Mutations in a minibinder against a CdiI immunity protein domain

The starting design is a helical minibinder of 88 residues that sets its third and fourth helices against a CdiI immunity protein domain-containing protein from Geodermatophilaceae. All structures and binding outcomes here are computed predictions, not measurements.

Target sequence: MALSLIAEVEALLYRHDPVGINFGDNPDEYRPEAESIVARLPRARSVDDVLALVHEEFVYWFDEDIAGPADRYEDIARDVWAAWLARPSSAS

Starting design: NILEIILELLEELLNANGDDEIRKIAERADEKLEDIIDKNPGKIDPKYQRFIRIAITALKKIEKNPDKKEIQKYVAIMRRIVYRLMKQ

In silico complex, binder last:
Amino acid sequence: MALSLIAEVEALLYRHDPVGINFGDNPDEYRPEAESIVARLPRARSVDDVLALVHEEFVYWFDEDIAGPADRYEDIARDVWAAWLARPSSAS
Amino acid sequence: NILEIILELLEELLNANGDDEIRKIAERADEKLEDIIDKNPGKIDPKYQRFIRIAITALKKIEKNPDKKEIQKYVAIMRRIVYRLMKQ
């Protein structure tokens, strides 16, 4: 389940390409961000939390100059949050 | 140092004319970057190593399909990353 969500977020980040490293033949390029984002998603309580954590991951890797302002990631945060909410939950 | 070498290779790539020259420069840059990673296992800062791998991926794309417009785009992002790394 986590691996499936990681792949979904990875593909979502690749499509949005917020830092311009989608070269057309490197679909796993955003894997580091996807892995960290998914690991942090359980603690998010809103799409605004997702926006912050996504932006923080990109600032960590690329610094503020390249990552840009948080509002660049609004559409990404909505898509990630929707994917998180739609995930199959583990049945207890 | 390695960051300055990368900047020089990026400049050569921007000024190159013709597919053969572009491929040769990109191949040379690709080989230098791969050699650095191969000879320094576990010794490279993770952000720096990620940049080097991103650059290798871009250079391999250029080797396969030398397109001036895409080259300008890829060089722009790689140069910005290199300058950021040079600041620490």

On helix 3, Lys47 meets target Tyr60, Arg50 forms a salt bridge with target Glu33, and Ile54 lies among target Ile21, Phe23 and Phe62. Binder Thr57, Ala58 and Tyr74 also surround Phe23, which sits in a target loop. On helix 4, Arg80 rests against target Ile66 and Arg84 pairs with target Asp63. Each trial mutates the working design, meaning the best binder sequence so far.

Trial 1. Mutating threonine 57 to phenylalanine and tyrosine 74 to isoleucine makes the design much less likely to bind, by the model. Both original residues contact target Phe23, and Thr57 also meets target Asn26. The variant cannot be placed reliably, so a poorer fit around this loop is only an inference.

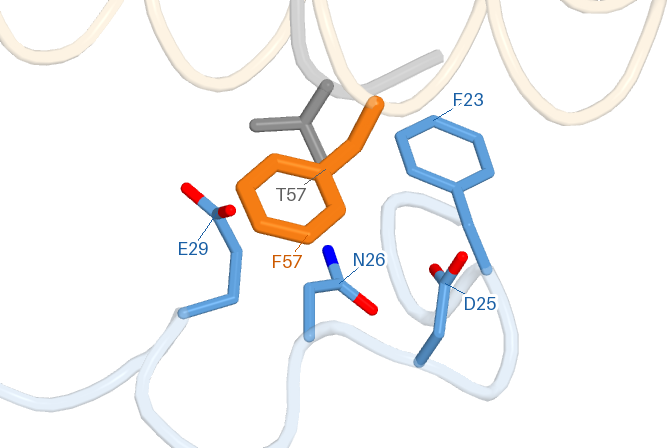
Threonine 57 to phenylalanine, with the old side chain gray, the new one orange, and target Phe23, Asp25, Asn26 and Glu29 blue. Dashes in these pictures mark polar contacts in a single prediction; the text goes by what most predictions agree on, which may be fewer bonds.

Trial 2. With isoleucine 54 changed to valine, isoleucine 77 to histidine and arginine 80 to glutamate, predicted binding is far less likely. No dependable complex emerges. Valine shortens a central hydrophobic side chain, histidine adds polarity where Ile77 grazes target Val19, Ile21 and Ile66, and glutamate brings negative charge toward an acidic surface. Any of these could contribute.

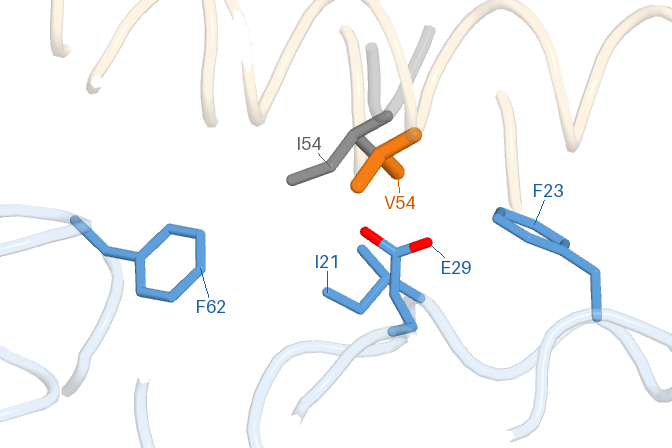
Isoleucine 54 to valine, with target Ile21, Phe23, Glu29 and Phe62.

Trial 3. Arginine 50 to lysine, paired with isoleucine 54 to valine, leaves the design much less likely to bind in the model. Besides its salt bridge, Arg50 hydrogen bonds to the backbone of target Glu29 and lies against target Pro32, Trp61 and Phe62. Both substitutions are conservative, yet the variant's placement is uncertain, suggesting that shape matters at one or both sites.

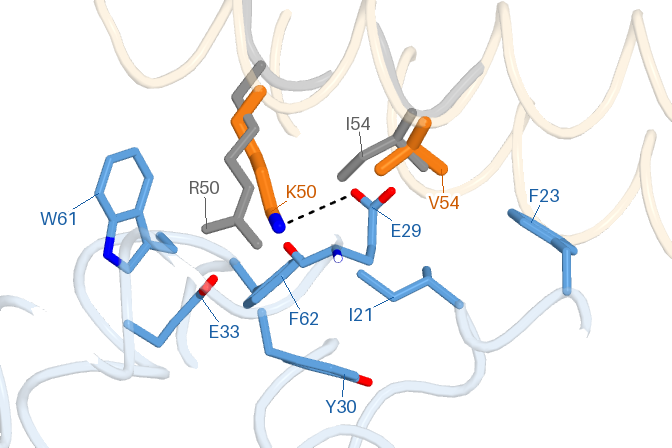
Arginine 50 to lysine and isoleucine 54 to valine, with target Ile21, Phe23, Glu33 and Phe62.

Trial 4. Changing lysine 47 to arginine, arginine 50 to lysine and isoleucine 54 to phenylalanine makes modelled binding far less likely. There is no trustworthy pose to inspect. Phenylalanine may crowd the patch that Ile54 occupies, but its effect cannot be separated from the other mutations.

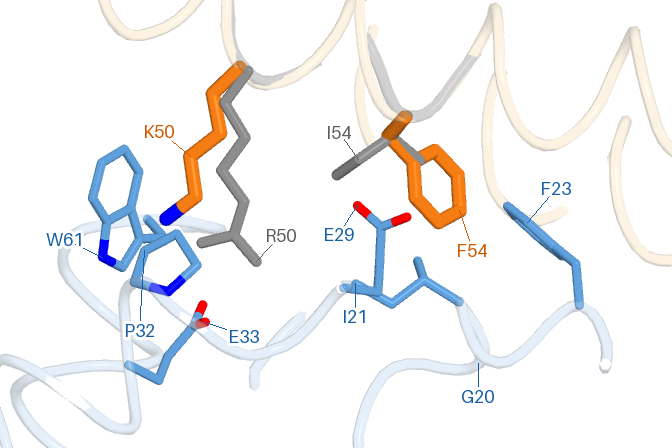
Arginine 50 to lysine and isoleucine 54 to phenylalanine, overlaid on the earlier pose beside target Ile21, Phe23, Glu33 and Trp61.

Trial 5. Lysine 47 to arginine alone is less likely to bind, by the model. Arginine lies against target Tyr60 and Trp61 but lacks lysine's hydrogen bond to the Tyr60 backbone. That loss may outweigh both the added aromatic contact and a new bond from binder Lys61 to the backbone of target Phe23.

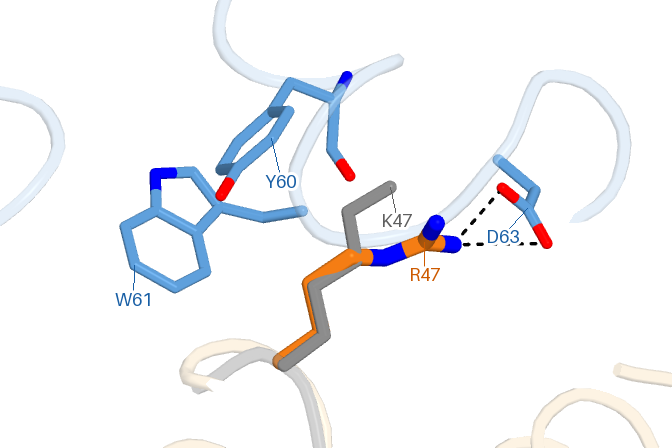
Lysine 47 to arginine, with target Tyr60, Trp61 and Asp63.

Trial 6. Lysine 47 to glutamate and lysine 73 to glutamate together lower the predicted likelihood of binding. Glu47 loses the backbone hydrogen bond and only brushes target Tyr60 and Trp61. On helix 4, Glu73 gives up faint contact with target Gly20 and Asn22. Charged glutamate cannot donate lysine's hydrogen bond, which may explain part of the decline.

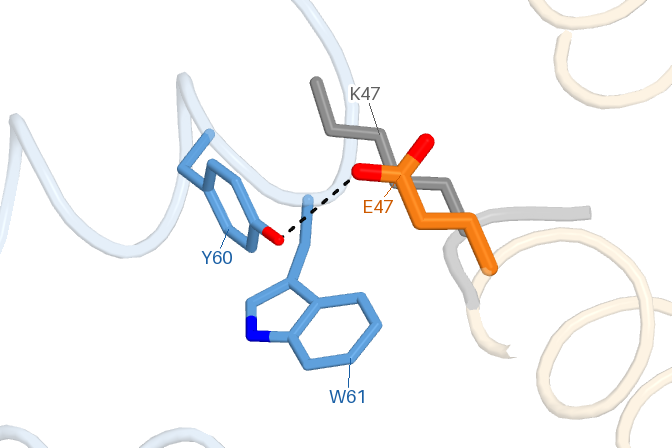
Lysine 47 to glutamate, with target Tyr60 and Trp61.

Trial 7. Alanine 58 to glycine and lysine 61 to histidine together raise the predicted likelihood of binding. Where binder Lys61 only skims target Phe23 and Asp25, His61 settles against both, hydrogen bonding to Asp25 and the Phe23 backbone. Gly58 largely withdraws from Phe23, perhaps making room, though neither mutation is tested alone. Binder Lys73 gains a bond to the backbone of target Asn22, while Arg50 loses contact with target Phe62. Both mutations enter the working design.

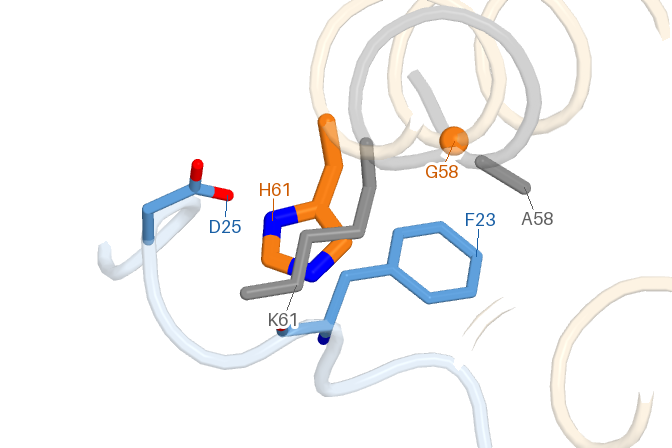
Lysine 61 to histidine and alanine 58 to glycine, with target Phe23 and Asp25.

Trial 8. After mutation of arginine 50 to phenylalanine and arginine 84 to tryptophan, the model finds binding much less likely. It offers no reliable arrangement of the chains. These aromatic side chains cannot replace the salt bridges to target Glu33 and Asp63, plausibly leaving those carboxylates without suitable partners.

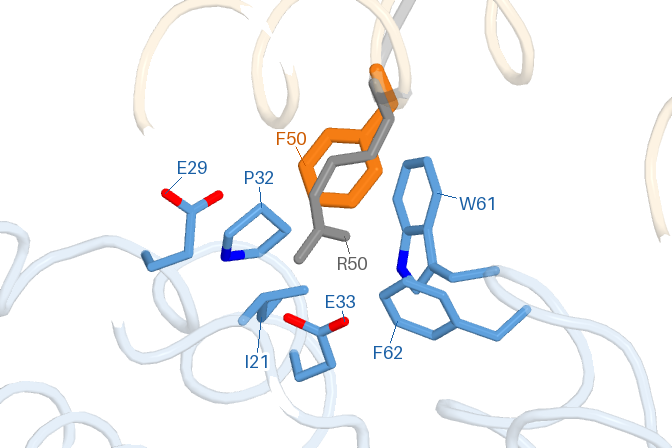
Arginine 50 to phenylalanine, overlaid on the earlier pose beside target Pro32, Glu33 and Trp61.

Trial 9. Arginine 80 to tyrosine yields a design predicted to be less likely to bind. In the working design, Arg80 touches target Ile66 and hydrogen bonds to the backbone of target Asp65. Tyrosine keeps only the Ile66 contact, which suggests that arginine's polar, positively charged tip matters here.

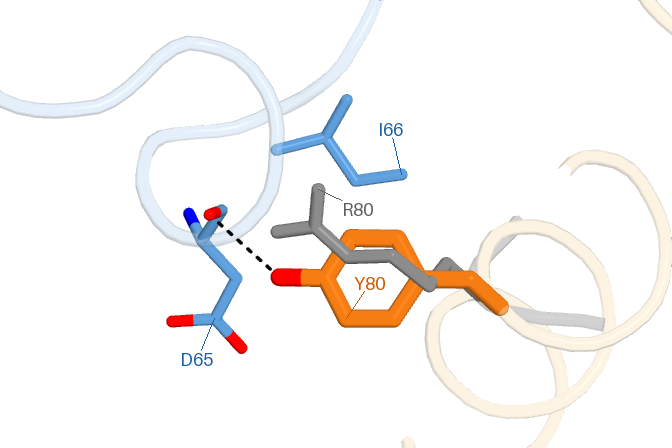
Arginine 80 to tyrosine, with target Asp65 and Ile66.

Trial 10. A variant taking lysine 47 to aspartate and arginine 50 to phenylalanine is far less likely to bind, by the model. Its position on the target is unresolved. The mutations remove the donors to the target's Tyr60 and Glu29 backbones, along with the partner for Glu33, probably loosening this end of helix 3.

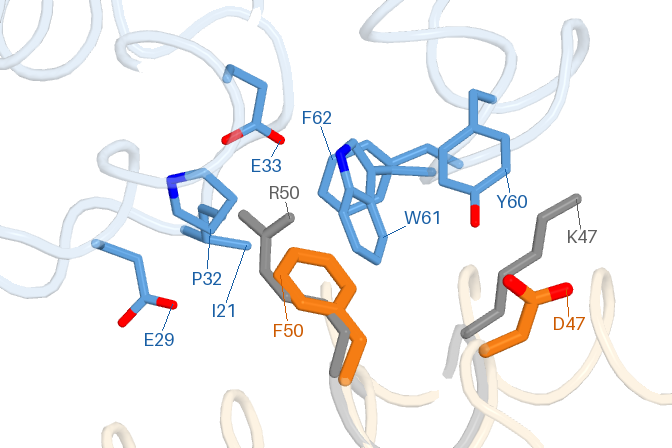
Arginine 50 to phenylalanine and lysine 47 to aspartate, overlaid on the earlier pose beside target Glu29, Glu33, Tyr60 and Trp61.

Trial 11. Lysine 64 to leucine with methionine 78 to histidine sharply reduces the modelled chance of binding. Leu64, on helix 3, loses a marginal contact with target Asp25, while His78, on helix 4, grazes target Phe23 as methionine does. Binder Ile54 and Tyr74 both lose their hold on Phe23, so the harm may be indirect.

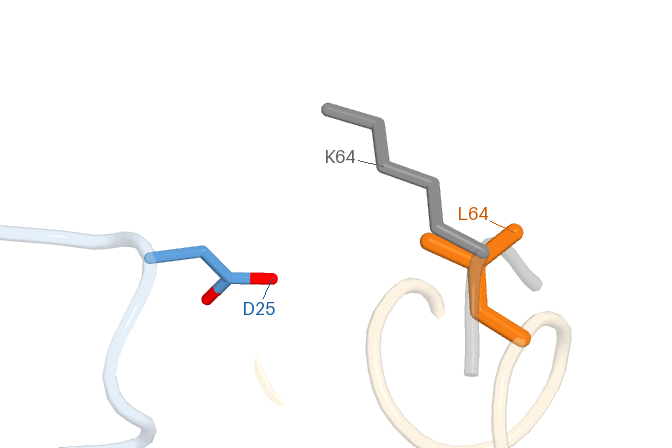
Lysine 64 to leucine, with target Asp25.

Trial 12. Mutating lysine 47 to tyrosine, arginine 50 to alanine and histidine 61 to tyrosine makes binding much less likely in the prediction. The original residues hydrogen bond to target Tyr60, Glu29 and the Phe23 loop, respectively. Disturbing anchors along so much of helix 3 may explain why no convincing complex is found.

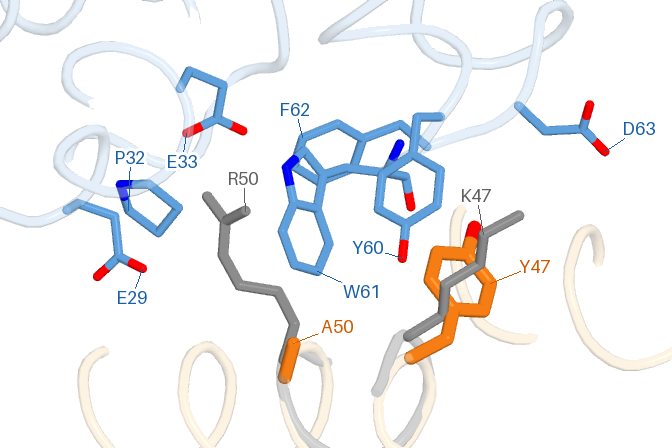
Arginine 50 to alanine and lysine 47 to tyrosine, overlaid on the earlier pose beside target Glu29, Glu33, Tyr60 and Trp61.

Trial 13. Threonine 57 to aspartate is more likely to bind, by the model. Thr57 contacts target Asn26 in the working design, whereas Asp57 lies against target Phe23 and Glu29, and binder Arg50 regains target Phe62. The new carboxylate sits near target Asp28 and Glu29, where repulsion would be expected. Better packing may compensate, but the contacts do not fully explain the gain. Asp57 is carried forward.

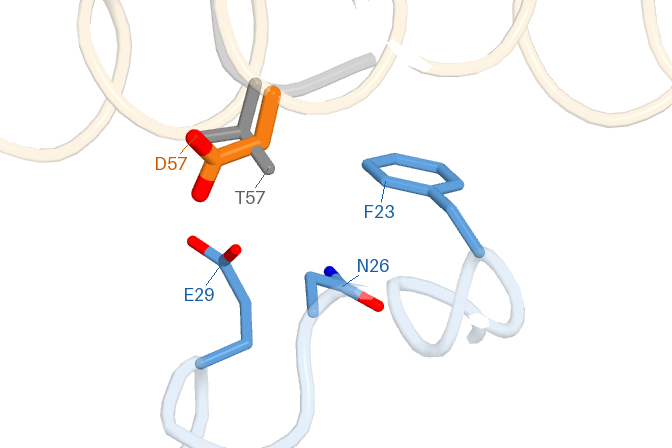
Threonine 57 to aspartate, with target Phe23, Asn26 and Glu29.

Trial 14. With isoleucine 37 changed to leucine and phenylalanine 51 to leucine, predicted binding becomes more likely. Position 37, on helix 2, has no lasting target contact in either form. Leu51 reaches target Phe62, which Phe51 does not steadily touch, and may thereby extend the hydrophobic interface, although Leu37 could also contribute. Binder Asp57 is no longer close to target Asp28, and binder Ile81 and Arg84 lose contact with target Ile66. The working design keeps both leucines.

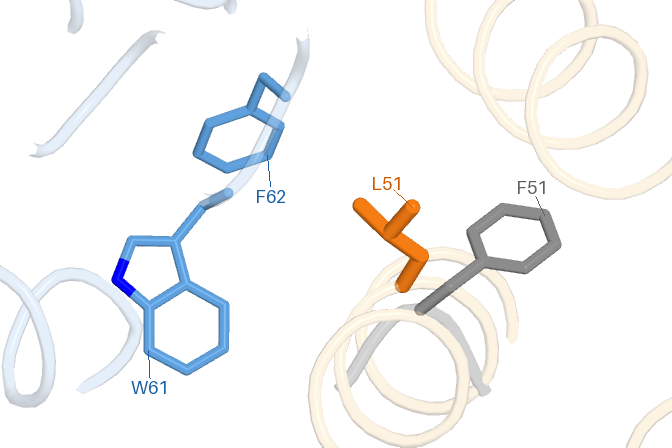
Phenylalanine 51 to leucine, with target Trp61 and Phe62.

Trial 15. Proline 46 to leucine and arginine 50 to glutamate leave the design far less likely to bind, according to the model. Pro46 lightly touches target Trp61, and Arg50 pairs with target Glu33. The variant cannot be positioned with confidence, but repulsion between Glu50 and the target's Glu33 is a reasonable suspicion.

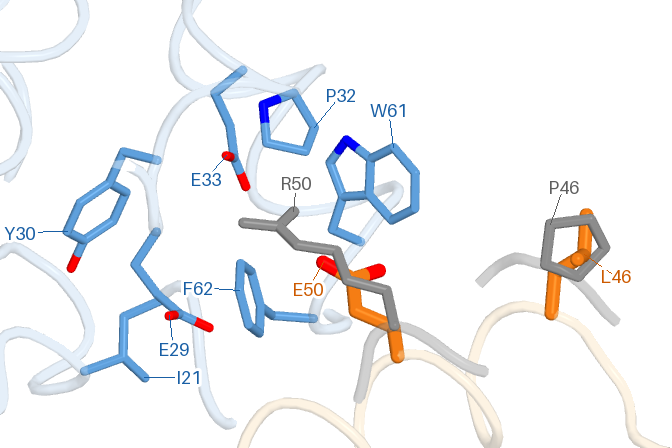
Arginine 50 to glutamate and proline 46 to leucine, overlaid on the earlier pose beside target Glu29, Glu33 and Trp61.

Trial 16. Changing lysine 47 to arginine, arginine 50 to histidine and arginine 84 to histidine makes modelled binding more likely. Lys47 by now contacts only target Trp61, so it has no backbone bond to lose, unlike in trial 5, and Arg47 adds target Tyr60. His50 gives up target Glu29 and Phe62 but stays against Pro32 and Trp61, replacing the Glu33 salt bridge with a hydrogen bond. His84 still touches target Asp63, losing the salt bridge and its Phe62 contact. Histidine's compact polar ring may suit these sites, but the contacts do not identify the source of the gain. All three mutations are kept.

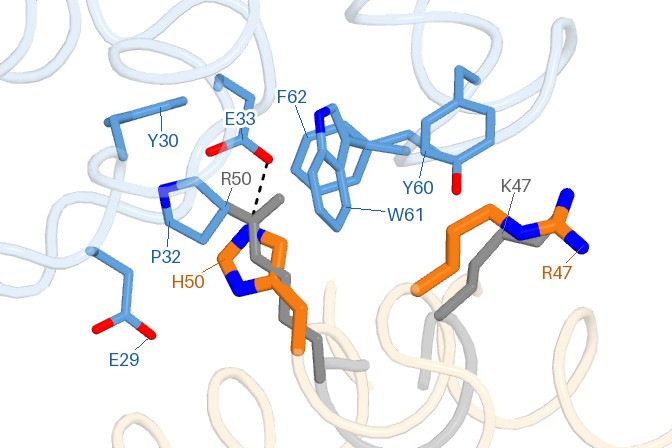
Arginine 50 to histidine and lysine 47 to arginine, with target Pro32, Glu33, Tyr60 and Trp61.

Trial 17. Lysine 69 to alanine, tyrosine 74 to isoleucine and histidine 84 to isoleucine greatly lower the computed likelihood of binding. Position 69 stays off the interface, Ile74 still meets target Phe23, and Ile84 trades target Asp63 for Phe62. Binder Pro46 gains target Trp61, but Ile54 loses target Phe23, His61 no longer rests against target Asp25, and Arg80 loses its bond to the target's Asp65 backbone. These scattered losses suggest a shift across the interface.

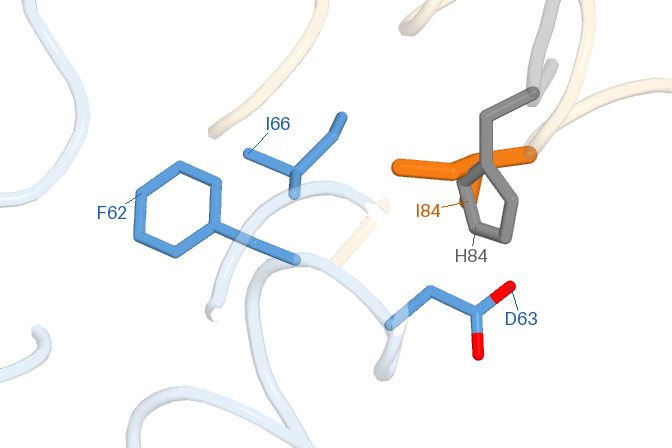
Histidine 84 to isoleucine, with target Phe62, Asp63 and Ile66.

The best design is that of trial 16, which is far more likely to bind than the start, by the model, and has a confidently predicted interface. It carries Leu37, Arg47, His50, Leu51, Asp57, Gly58, His61 and His84.

Final design: NILEIILELLEELLNANGDDEIRKIAERADEKLEDILDKNPGKIDPRYQHLIRIAIDGLKHIEKNPDKKEIQKYVAIMRRIVYHLMKQ

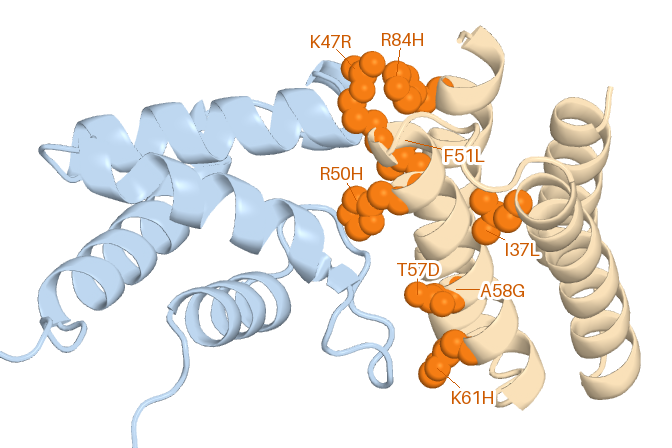
The final complex, with the target pale blue, the binder pale orange and side chains that differ from the start as orange spheres.

The predictions favor a hydrophobic center with polar anchors around it. Binder Ile54 spans target Ile21, Phe23 and Phe62, flanked by Leu51 on Phe62 and by Tyr74 and Asp57 on Phe23. Aspartate is preferred to threonine at 57 despite the nearby negative charge. At the edges, the favored design uses histidine at 61 to bond with the target's Phe23 backbone and Asp25, and arginine at 80 to form a backbone bond and salt bridge with target Asp65. Position 50 appears to need a flat hydrogen bond donor, histidine or arginine, facing target Glu33. A long basic side chain at 47 suits target Tyr60 and Trp61, and a polar one at 84 suits target Asp63.

The predictions disfavor tyrosine at 80. They also disfavor combinations that put acids at 47, 50 or 80, place lysine or nonpolar residues at 50, make 84 hydrophobic, resize Ile54 or loosen the packing around target Phe23, though the cost of each mutation within those combinations remains uncertain.